An arginine on a loop of the target, a bacterial protein annotated as Neuromedin U, stood out at this site, sitting at the end of a stretch that also held two aspartates. The design facing it was a 64-residue minibinder. Every structure and binding outcome here came from prediction, and none was measured.

Target sequence: MRTLPGVIGLLMLLPAISQADEPDAIEKATNPLHLSTSVAVQDYYTPELYGSDRHTNDTLFRATVPVAANDWVPVPQILRMTVPLATRPQPQGYSTGLGDINLFDIFLLKQDGVRIGVGPLITASTASEDELGSGKWQAGLSAIVMKSTPQWMAGTLVQWQKSFAGDDARRDVETATFQPIVIYKLPQGWYLRTSGIWSFNRENDDYYIPVGLGGGRAWKMGGNVVSAFIEPQWTVAHQGDGVPKFTLFAGVSIVM

Starting binder: MIAYEESDGYYYFYDNGLWYYFYVDKDDGKPYFYDYDDGKRPRDRDADYYRKRYKDVKFRFRRR

Folding the sequences together gives this model.
């Protein structure tokens, strides 16, 4: 028996019920370097992997909090925590549970014209089952550059992380990712988006390159901005088994 | 790498999105990979490929 697609299909039924025609709302909802508190629920549904016709799913609960510049740290920071609810195949059926929690801290070094941030990240070995996480604590670095105009936003998030602790019976982990992000702004808060995360396994040289094209909408709701999007992503190049062939990425967020 | 015992001498493990299955021959102590419904090998590879790929892996066994 296959599990149903994630809850994200119901979330995509939220119509535009407020004003959402400003480029500033799109920017606030989509720019990872925007200095606002936000919460999001996002979903990655992969119906098929290379080497298997089993599926995976990740429902991500994300919170982002800005920290203003202060006497100790003279630049703003952006903290993001991601709590995954992962679904992975078992020998018979599927397992769903807590995955590895991730936290990053970005120091916003430049804000005029081009926004640039760098900072550390950590991934905790918190998975409830072996197939739902790596069994390893990982640490690494993030770098992000973004540029916005009234018509578009573009940039990239680059991350590297490596295992440093955890279950010594599990494989060491070293991963580099490159996430190009492009938003094309449309009237009434609509936008087109691409945000596939290119993943490179430094331990065995496996990789996969997902490229997506989707759309979303941002609108104002009582002083906040709400956004929803859907982005189908196709793997255009890969090496190794167990990586996605196709993933449906979708999410809903509130930015305060 | 963690392997789980399915039955006496029969094991399975998870690696990179996939489940793999092998048994250990009691006479020679060597692993022999085999096909299983939910953990099928990739269509373009065979059991000898997986035996070679995992021959140097140190397995630690756990109950599930």
């Amino acid at each position: 028996m296959r599990t149903l697609p994630g809850v994200i299909g119901l979330l995509m039924l939220l119509p535009a019920i407020s004003q959402a025609d400003e480029p500033d709302a799109i920017e606030k909802a989509t720019n990872p370097l925007h200095l606002s508190t936000s919460v999001a629920v996002q979903d990655y549904y992969t119906p098929e992997l290379y080497g298997s016709d089993r599926h995976t799913n990740d429902t991500l609960f994300r919170a982002t909090v800005p920290v203003a510049a202060n006497d100790w740290v003279p630049v703003p920071q952006i903290l993001r925590m991601t709590v995954p609810l992962a679904t992975r195949p078992q020998p018979q059926g599927y397992s769903t549970g807590l995955g590895d929690i991730n936290l990053f801290d970005i120091f916003l070094l430049k804000q005029d014209g081009v926004r640039i941030g760098v900072g550390p990240l950590i991934t905790a070995s918190t998975a409830s089952e072996d197939e739902l996480g790596s069994g390893k604590w990982q640490a690494g670095l993030s770098a992000i550059v973004m540029k916005s105009t009234p018509q578009w936003m573009a940039g990239t998030l680059v991350q590297w992380q490596k295992s440093f602790a955890g279950d010594d019976a599990r494989r060491d982990v070293e991963t580099a990712t490159f996430q190009p992000i492009v938003i094309y702004k449309l009237p009434q808060g609509w936008y087109l988006r691409t945000s596939g995360i290119w993943s490179f396994n430094r331990e065995n040289d496996d990789y996969y390159i997902p490229v997506g094209l989707g759309g979303g909408r941002a609108w104002k709701m009582g002083g906040n901005v709400v956004s929803a999007f859907i982005e189908p992503q196709w793997t255009v190049a890969h090496q190794g088994d167990g990586v996605p062939k196709f993933t449906l990425f979708a999410g809903v967020s509130i930015v305060m | 790498m963690i392997a789980y015992e399915e039955s006496d001498g029969y094991y399975y493990f998870y690696d990179n999105g996939l489940w793999y299955y092998f048994y250990v021959d009691k006479d020679d102590g060597k692993p022999y990979f085999y096909d299983y419904d939910d953990g099928k090998r990739p269509r373009d590879r065979d059991a000898d490929y997986y035996r070679k790929r995992y021959k140097d892996v140190k397995f630690r066994f756990r109950r599930r």

That arginine, target R171, began in a salt bridge with binder D15. Nearby, binder W19 lay against target Q90, P91 and E131, while binder L18 rested on target S52, D241 and G242. Each variant was compared with the reference, meaning the best design up to that point.

There was reason to expect that D15→Q would weaken binding. The aspartate, on strand 2, had paired with target R171, and the glutamine variant could not be placed on the target with confidence. Losing the negative charge was a plausible cause.

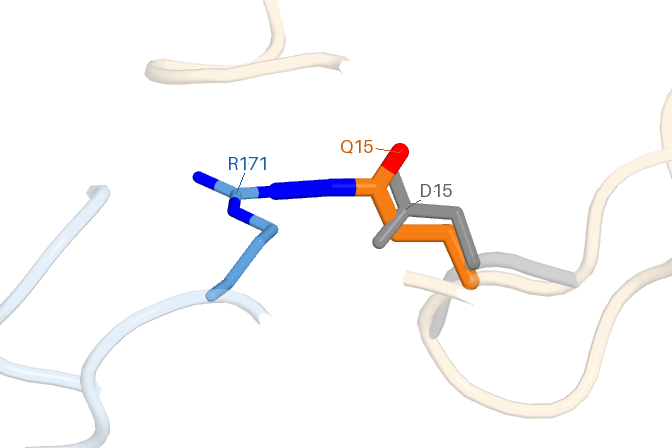
D15→Q beside target R171, with the old side chain gray, the new one orange and target residues blue. Each close-up shows one of several predicted models, with close polar atoms joined by dashes; the text counts only contacts that most of the models share.

The P42→V variant was predicted to bind about as well as the reference. The loop proline had touched target G51. Valine made no lasting contact, but binder Y36 picked up target P91, perhaps offsetting the loss.

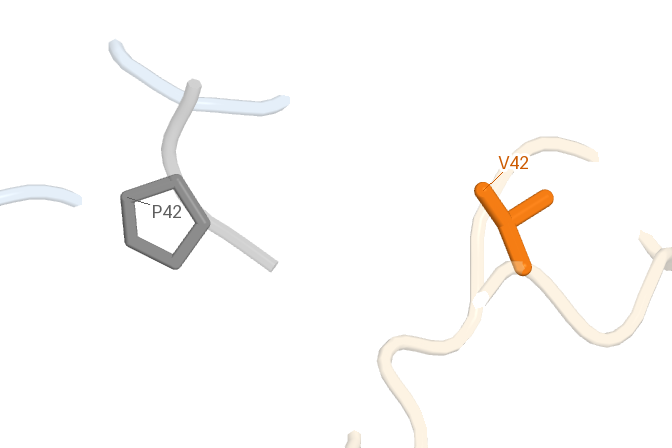
P42→V, with the old binder overlaid on the new pose.

Y21→T left the computed affinity essentially unchanged. This strand 3 tyrosine had only grazed target P91, so its ring probably contributed little, and threonine made no persistent contact.

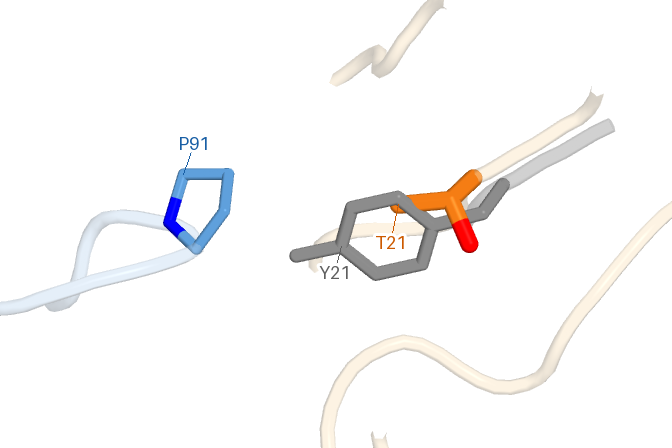
Y21→T near target P91.

D35→K made the modelled binder stickier. The strand 4 aspartate had lacked a stable partner, whereas lysine hydrogen-bonded to the backbone of target G51, and binder Y36 gained packing and a backbone hydrogen bond at target P91. A longer, positive side chain may have suited a patch that included target D241. This variant became the reference.

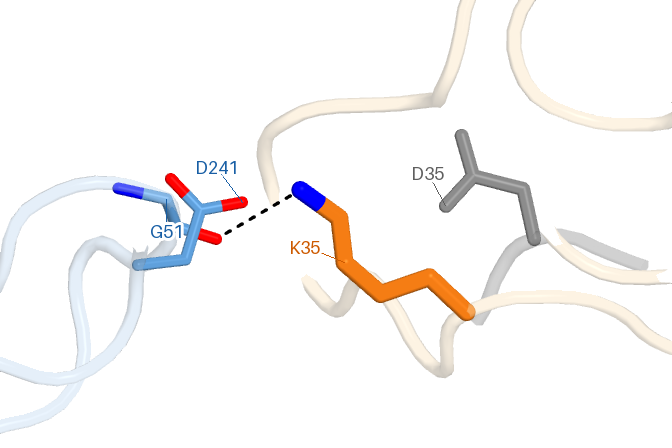
D35→K with target G51 and D241, the old binder overlaid on the new pose.

For D15→E, the prediction was weaker binding. Glutamate kept the salt bridge to target R171 and also leaned against it, so the contacts did not explain the drop. Together with the glutamine result, this suggested that aspartate's short reach mattered, since both replacements were a carbon longer.

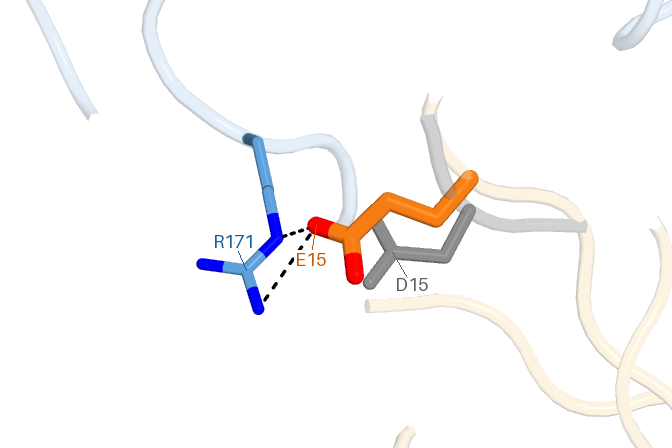
D15→E beside target R171.

W19→Y was expected to reduce binding. Tyrosine, on strand 3, still covered target Q90, P91 and E131, but traded the indole's hydrogen bond to the target P89 backbone for one to E131. Binder K35 and Y36 lost their holds too, though N16 and D37 gained others. Tryptophan's larger ring and well-placed NH probably fitted this surface better.

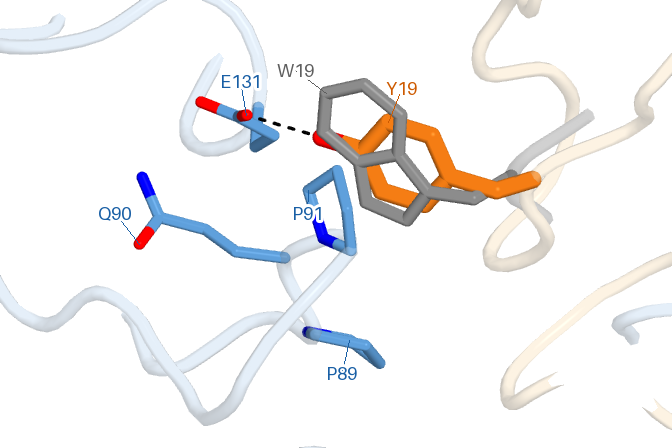
W19→Y among target P89, Q90, P91 and E131.

The Y4→K variant bound less strongly than the reference in the model. The strand 1 tyrosine had hydrogen-bonded to target D130, while lysine formed a salt bridge with neighboring E131. An exposed ion pair on a flexible side chain was apparently a poor substitute for the rigid phenol.

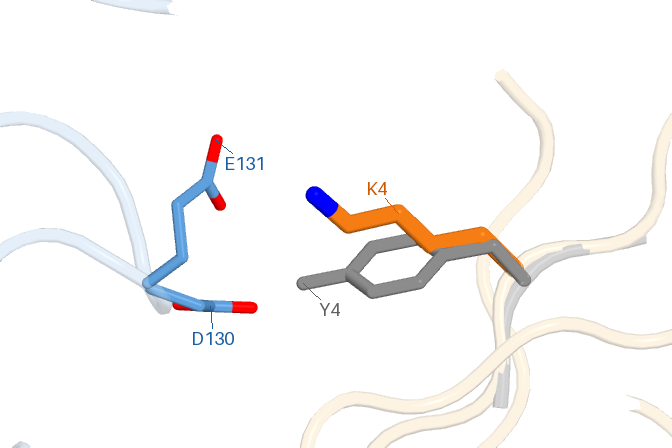
Y4→K near target D130 and E131.

Y12→I increased the predicted affinity. Both side chains sat against target P91 from strand 2, but with isoleucine, binder G39 formed a backbone hydrogen bond to P91, L18 reached target S52, and R53 paired with target D206. Binder Y36 lost its hydrogen bond to P91. The smaller hydrophobe may have let the surfaces settle closer, and it joined K35 in the reference.

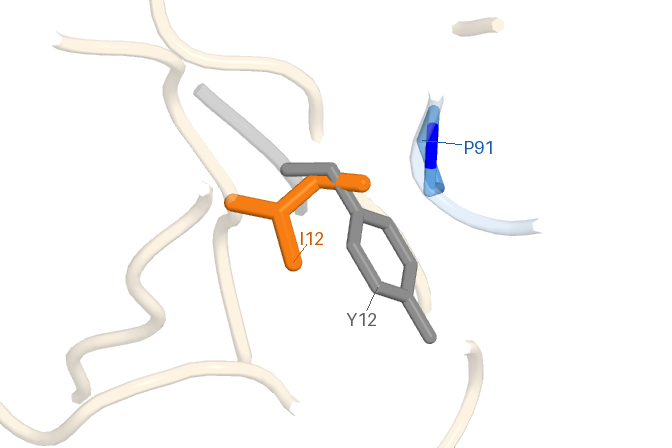
Y12→I against target P91.

L18→F made the binder far less sticky in the prediction. Phenylalanine touched the same target residues as the strand 3 leucine: G51, S52, D241 and G242. However, binder I12 and R64 came off target P91, and the bridge from binder R53 to target D206 broke. The bulkier ring possibly propped the interface apart.

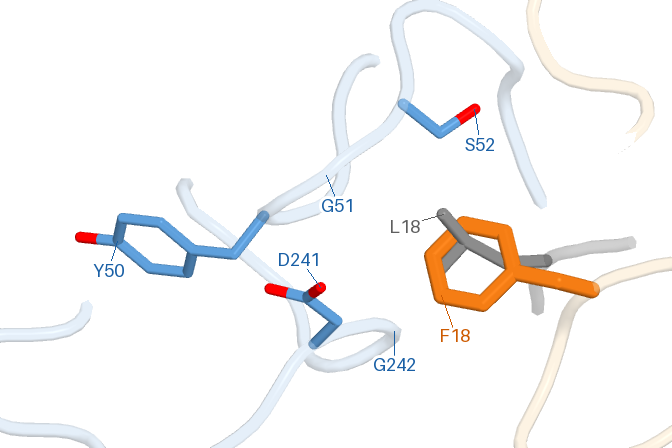
L18→F among target Y50, G51, S52, D241 and G242.

For V57→G, the computed call was much stronger binding. Neither residue at this loop position held the target, but the pose shifted. Binder K35 left target G51 for a salt bridge with D241, binder D37 hydrogen-bonded to target S52, and binder N16 met target R171 as M1 left it. Glycine allows backbone angles that valine resists, so the benefit may have come through the binder's own shape. The edit was carried into the reference.

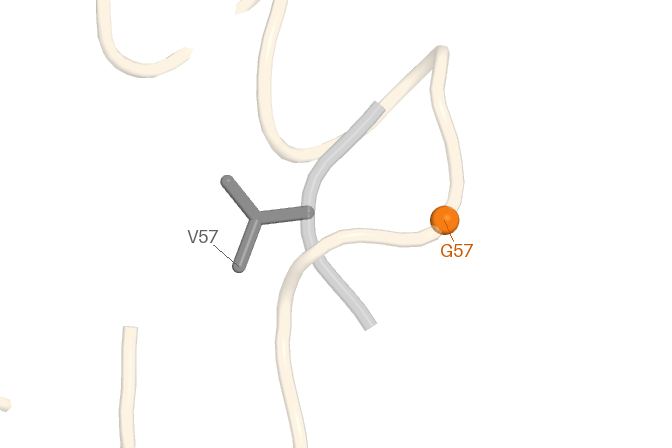
V57→G, with the old binder overlaid on the new pose.

Y49→N gave reason to expect weaker binding. The helix tyrosine had lain against target R171, and asparagine offered a hydrogen bond instead. Binder N16 lost R171, while binder R53 lost its hydrogen bond to the target A169 backbone and ended up close to R171's like charge. An aromatic face probably suited the flat guanidinium better.

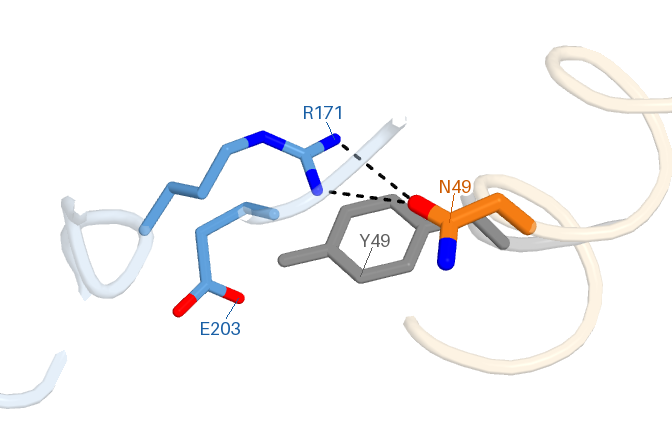
Y49→N near target R171 and E203.

The K58→R variant was modelled to bind on a par with the reference. The loop lysine had brushed target A169, and arginine brushed D168 as well, presumably too lightly to matter.

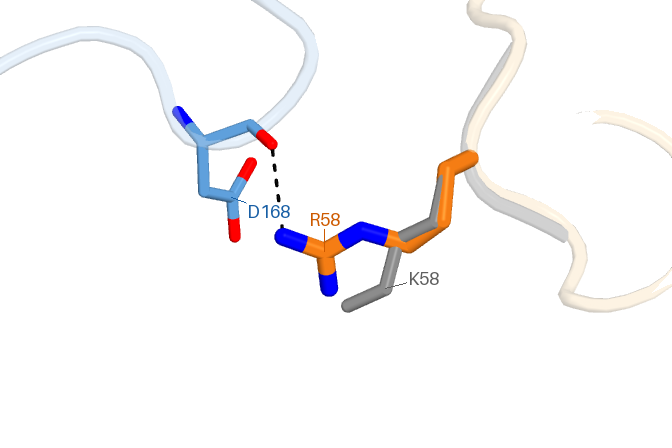
K58→R near target D168.

R45→Q did not appreciably alter the predicted affinity. The helix arginine had bridged to target D206 and hydrogen-bonded to the target N204 backbone, while glutamine only skimmed N204. Those interactions evidently added little, perhaps because water competed for them.

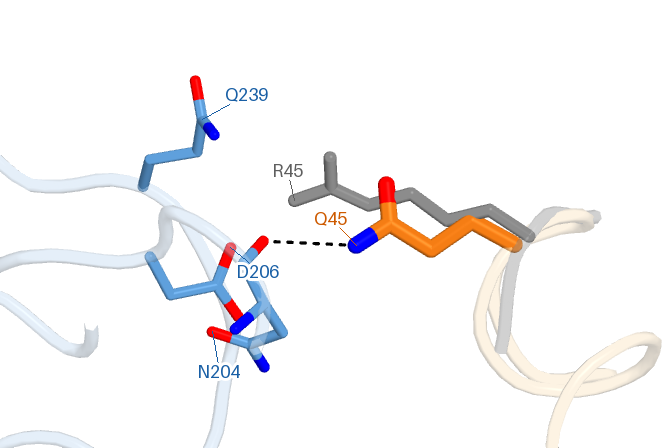
R45→Q near target N204, D206 and Q239.

R62→K left the modelled binder about as sticky as before. By then this strand 5 arginine was only marginally in touch with target D130 and D167, so there was probably little to lose when lysine found no regular partner.

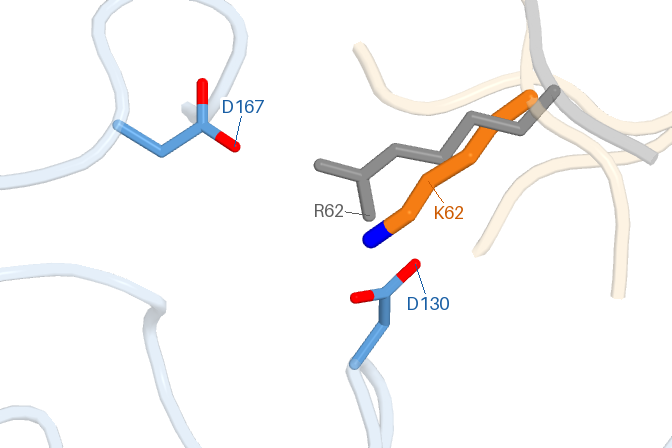
R62→K near target D130 and D167.

For D37→N, the prediction was little change in binding. The loop aspartate had hydrogen-bonded to target S52 and formed a salt bridge with target R54. Asparagine gave up both bonds but stayed against both residues, suggesting that fit counted for more than charge here.

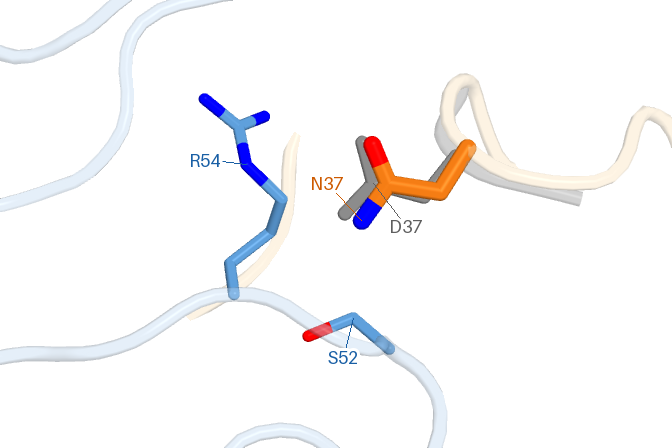
D37→N beside target S52 and R54.

D37→Q was expected to weaken binding. Glutamine left target S52 and R54 for a hydrogen bond to target Q92. Binder K40 replaced K35 at target D241, and binder Y36 lost target P91. Since neutral asparagine had been tolerated, the extra length was the likelier problem.

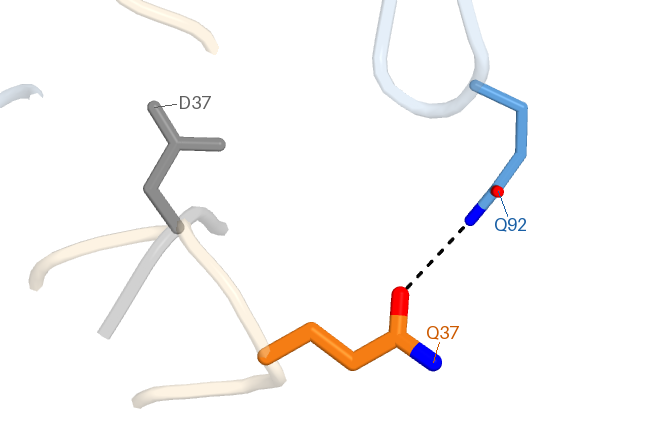
D37→Q with target Q92, the old binder overlaid on the new pose.

The E6→D variant was predicted to bind much like the reference. Neither acid at this strand 1 position engaged the target consistently.

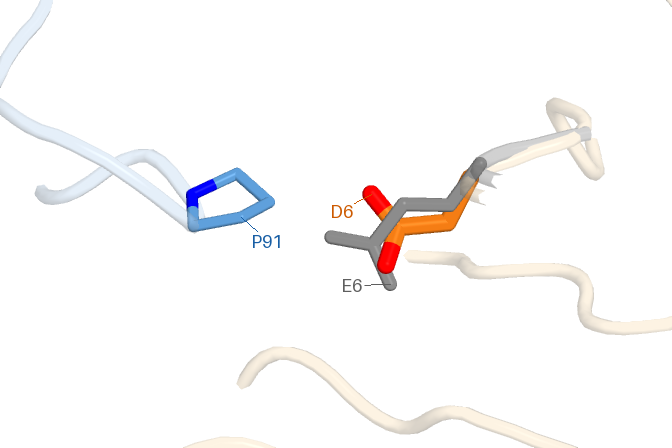
E6→D near target P91.

The best design overall was therefore D35→K + Y12→I + V57→G, with a confidently modelled interface and far stronger predicted binding than the start.

Final binder: MIAYEESDGYYIFYDNGLWYYFYVDKDDGKPYFYKYDDGKRPRDRDADYYRKRYKDGKFRFRRR

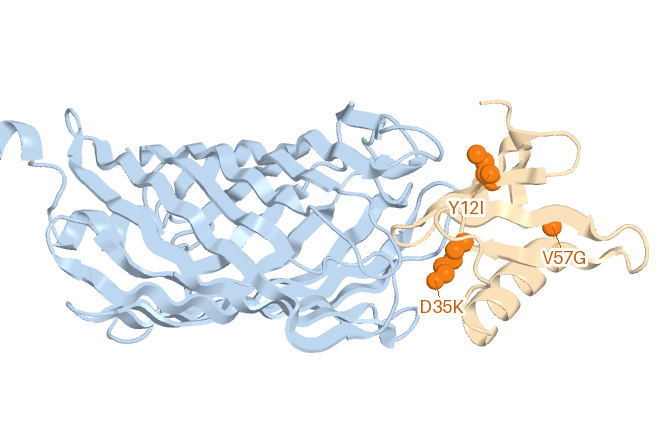
The final complex, with the target pale blue, the binder pale orange and side chains that differ from the start as orange spheres.

Taken together, the predictions favored meeting target R171 with a short acid at binder position 15 and an aromatic ring at 49. Around target P89 to P91 they favored tryptophan at 19 and a compact hydrophobe, isoleucine, at 12. They also preferred tyrosine at 4 for target D130, leucine at 18 against target D241 and G242, lysine at 35 within reach of D241, and a short aspartate or asparagine at 37 beside target S52 and R54. Glycine at 57 gave the largest predicted gain without itself holding the target.

The edits to avoid, by these predictions, were longer side chains at binder positions 15 and 37, the swaps tried for the aromatics at 4, 19 and 49, and especially a bulky ring at 18. Positions 6, 21, 42, 45, 58 and 62 tolerated the edits tested, and a salt bridge gained or lost was, by itself, a poor guide to the computed outcome.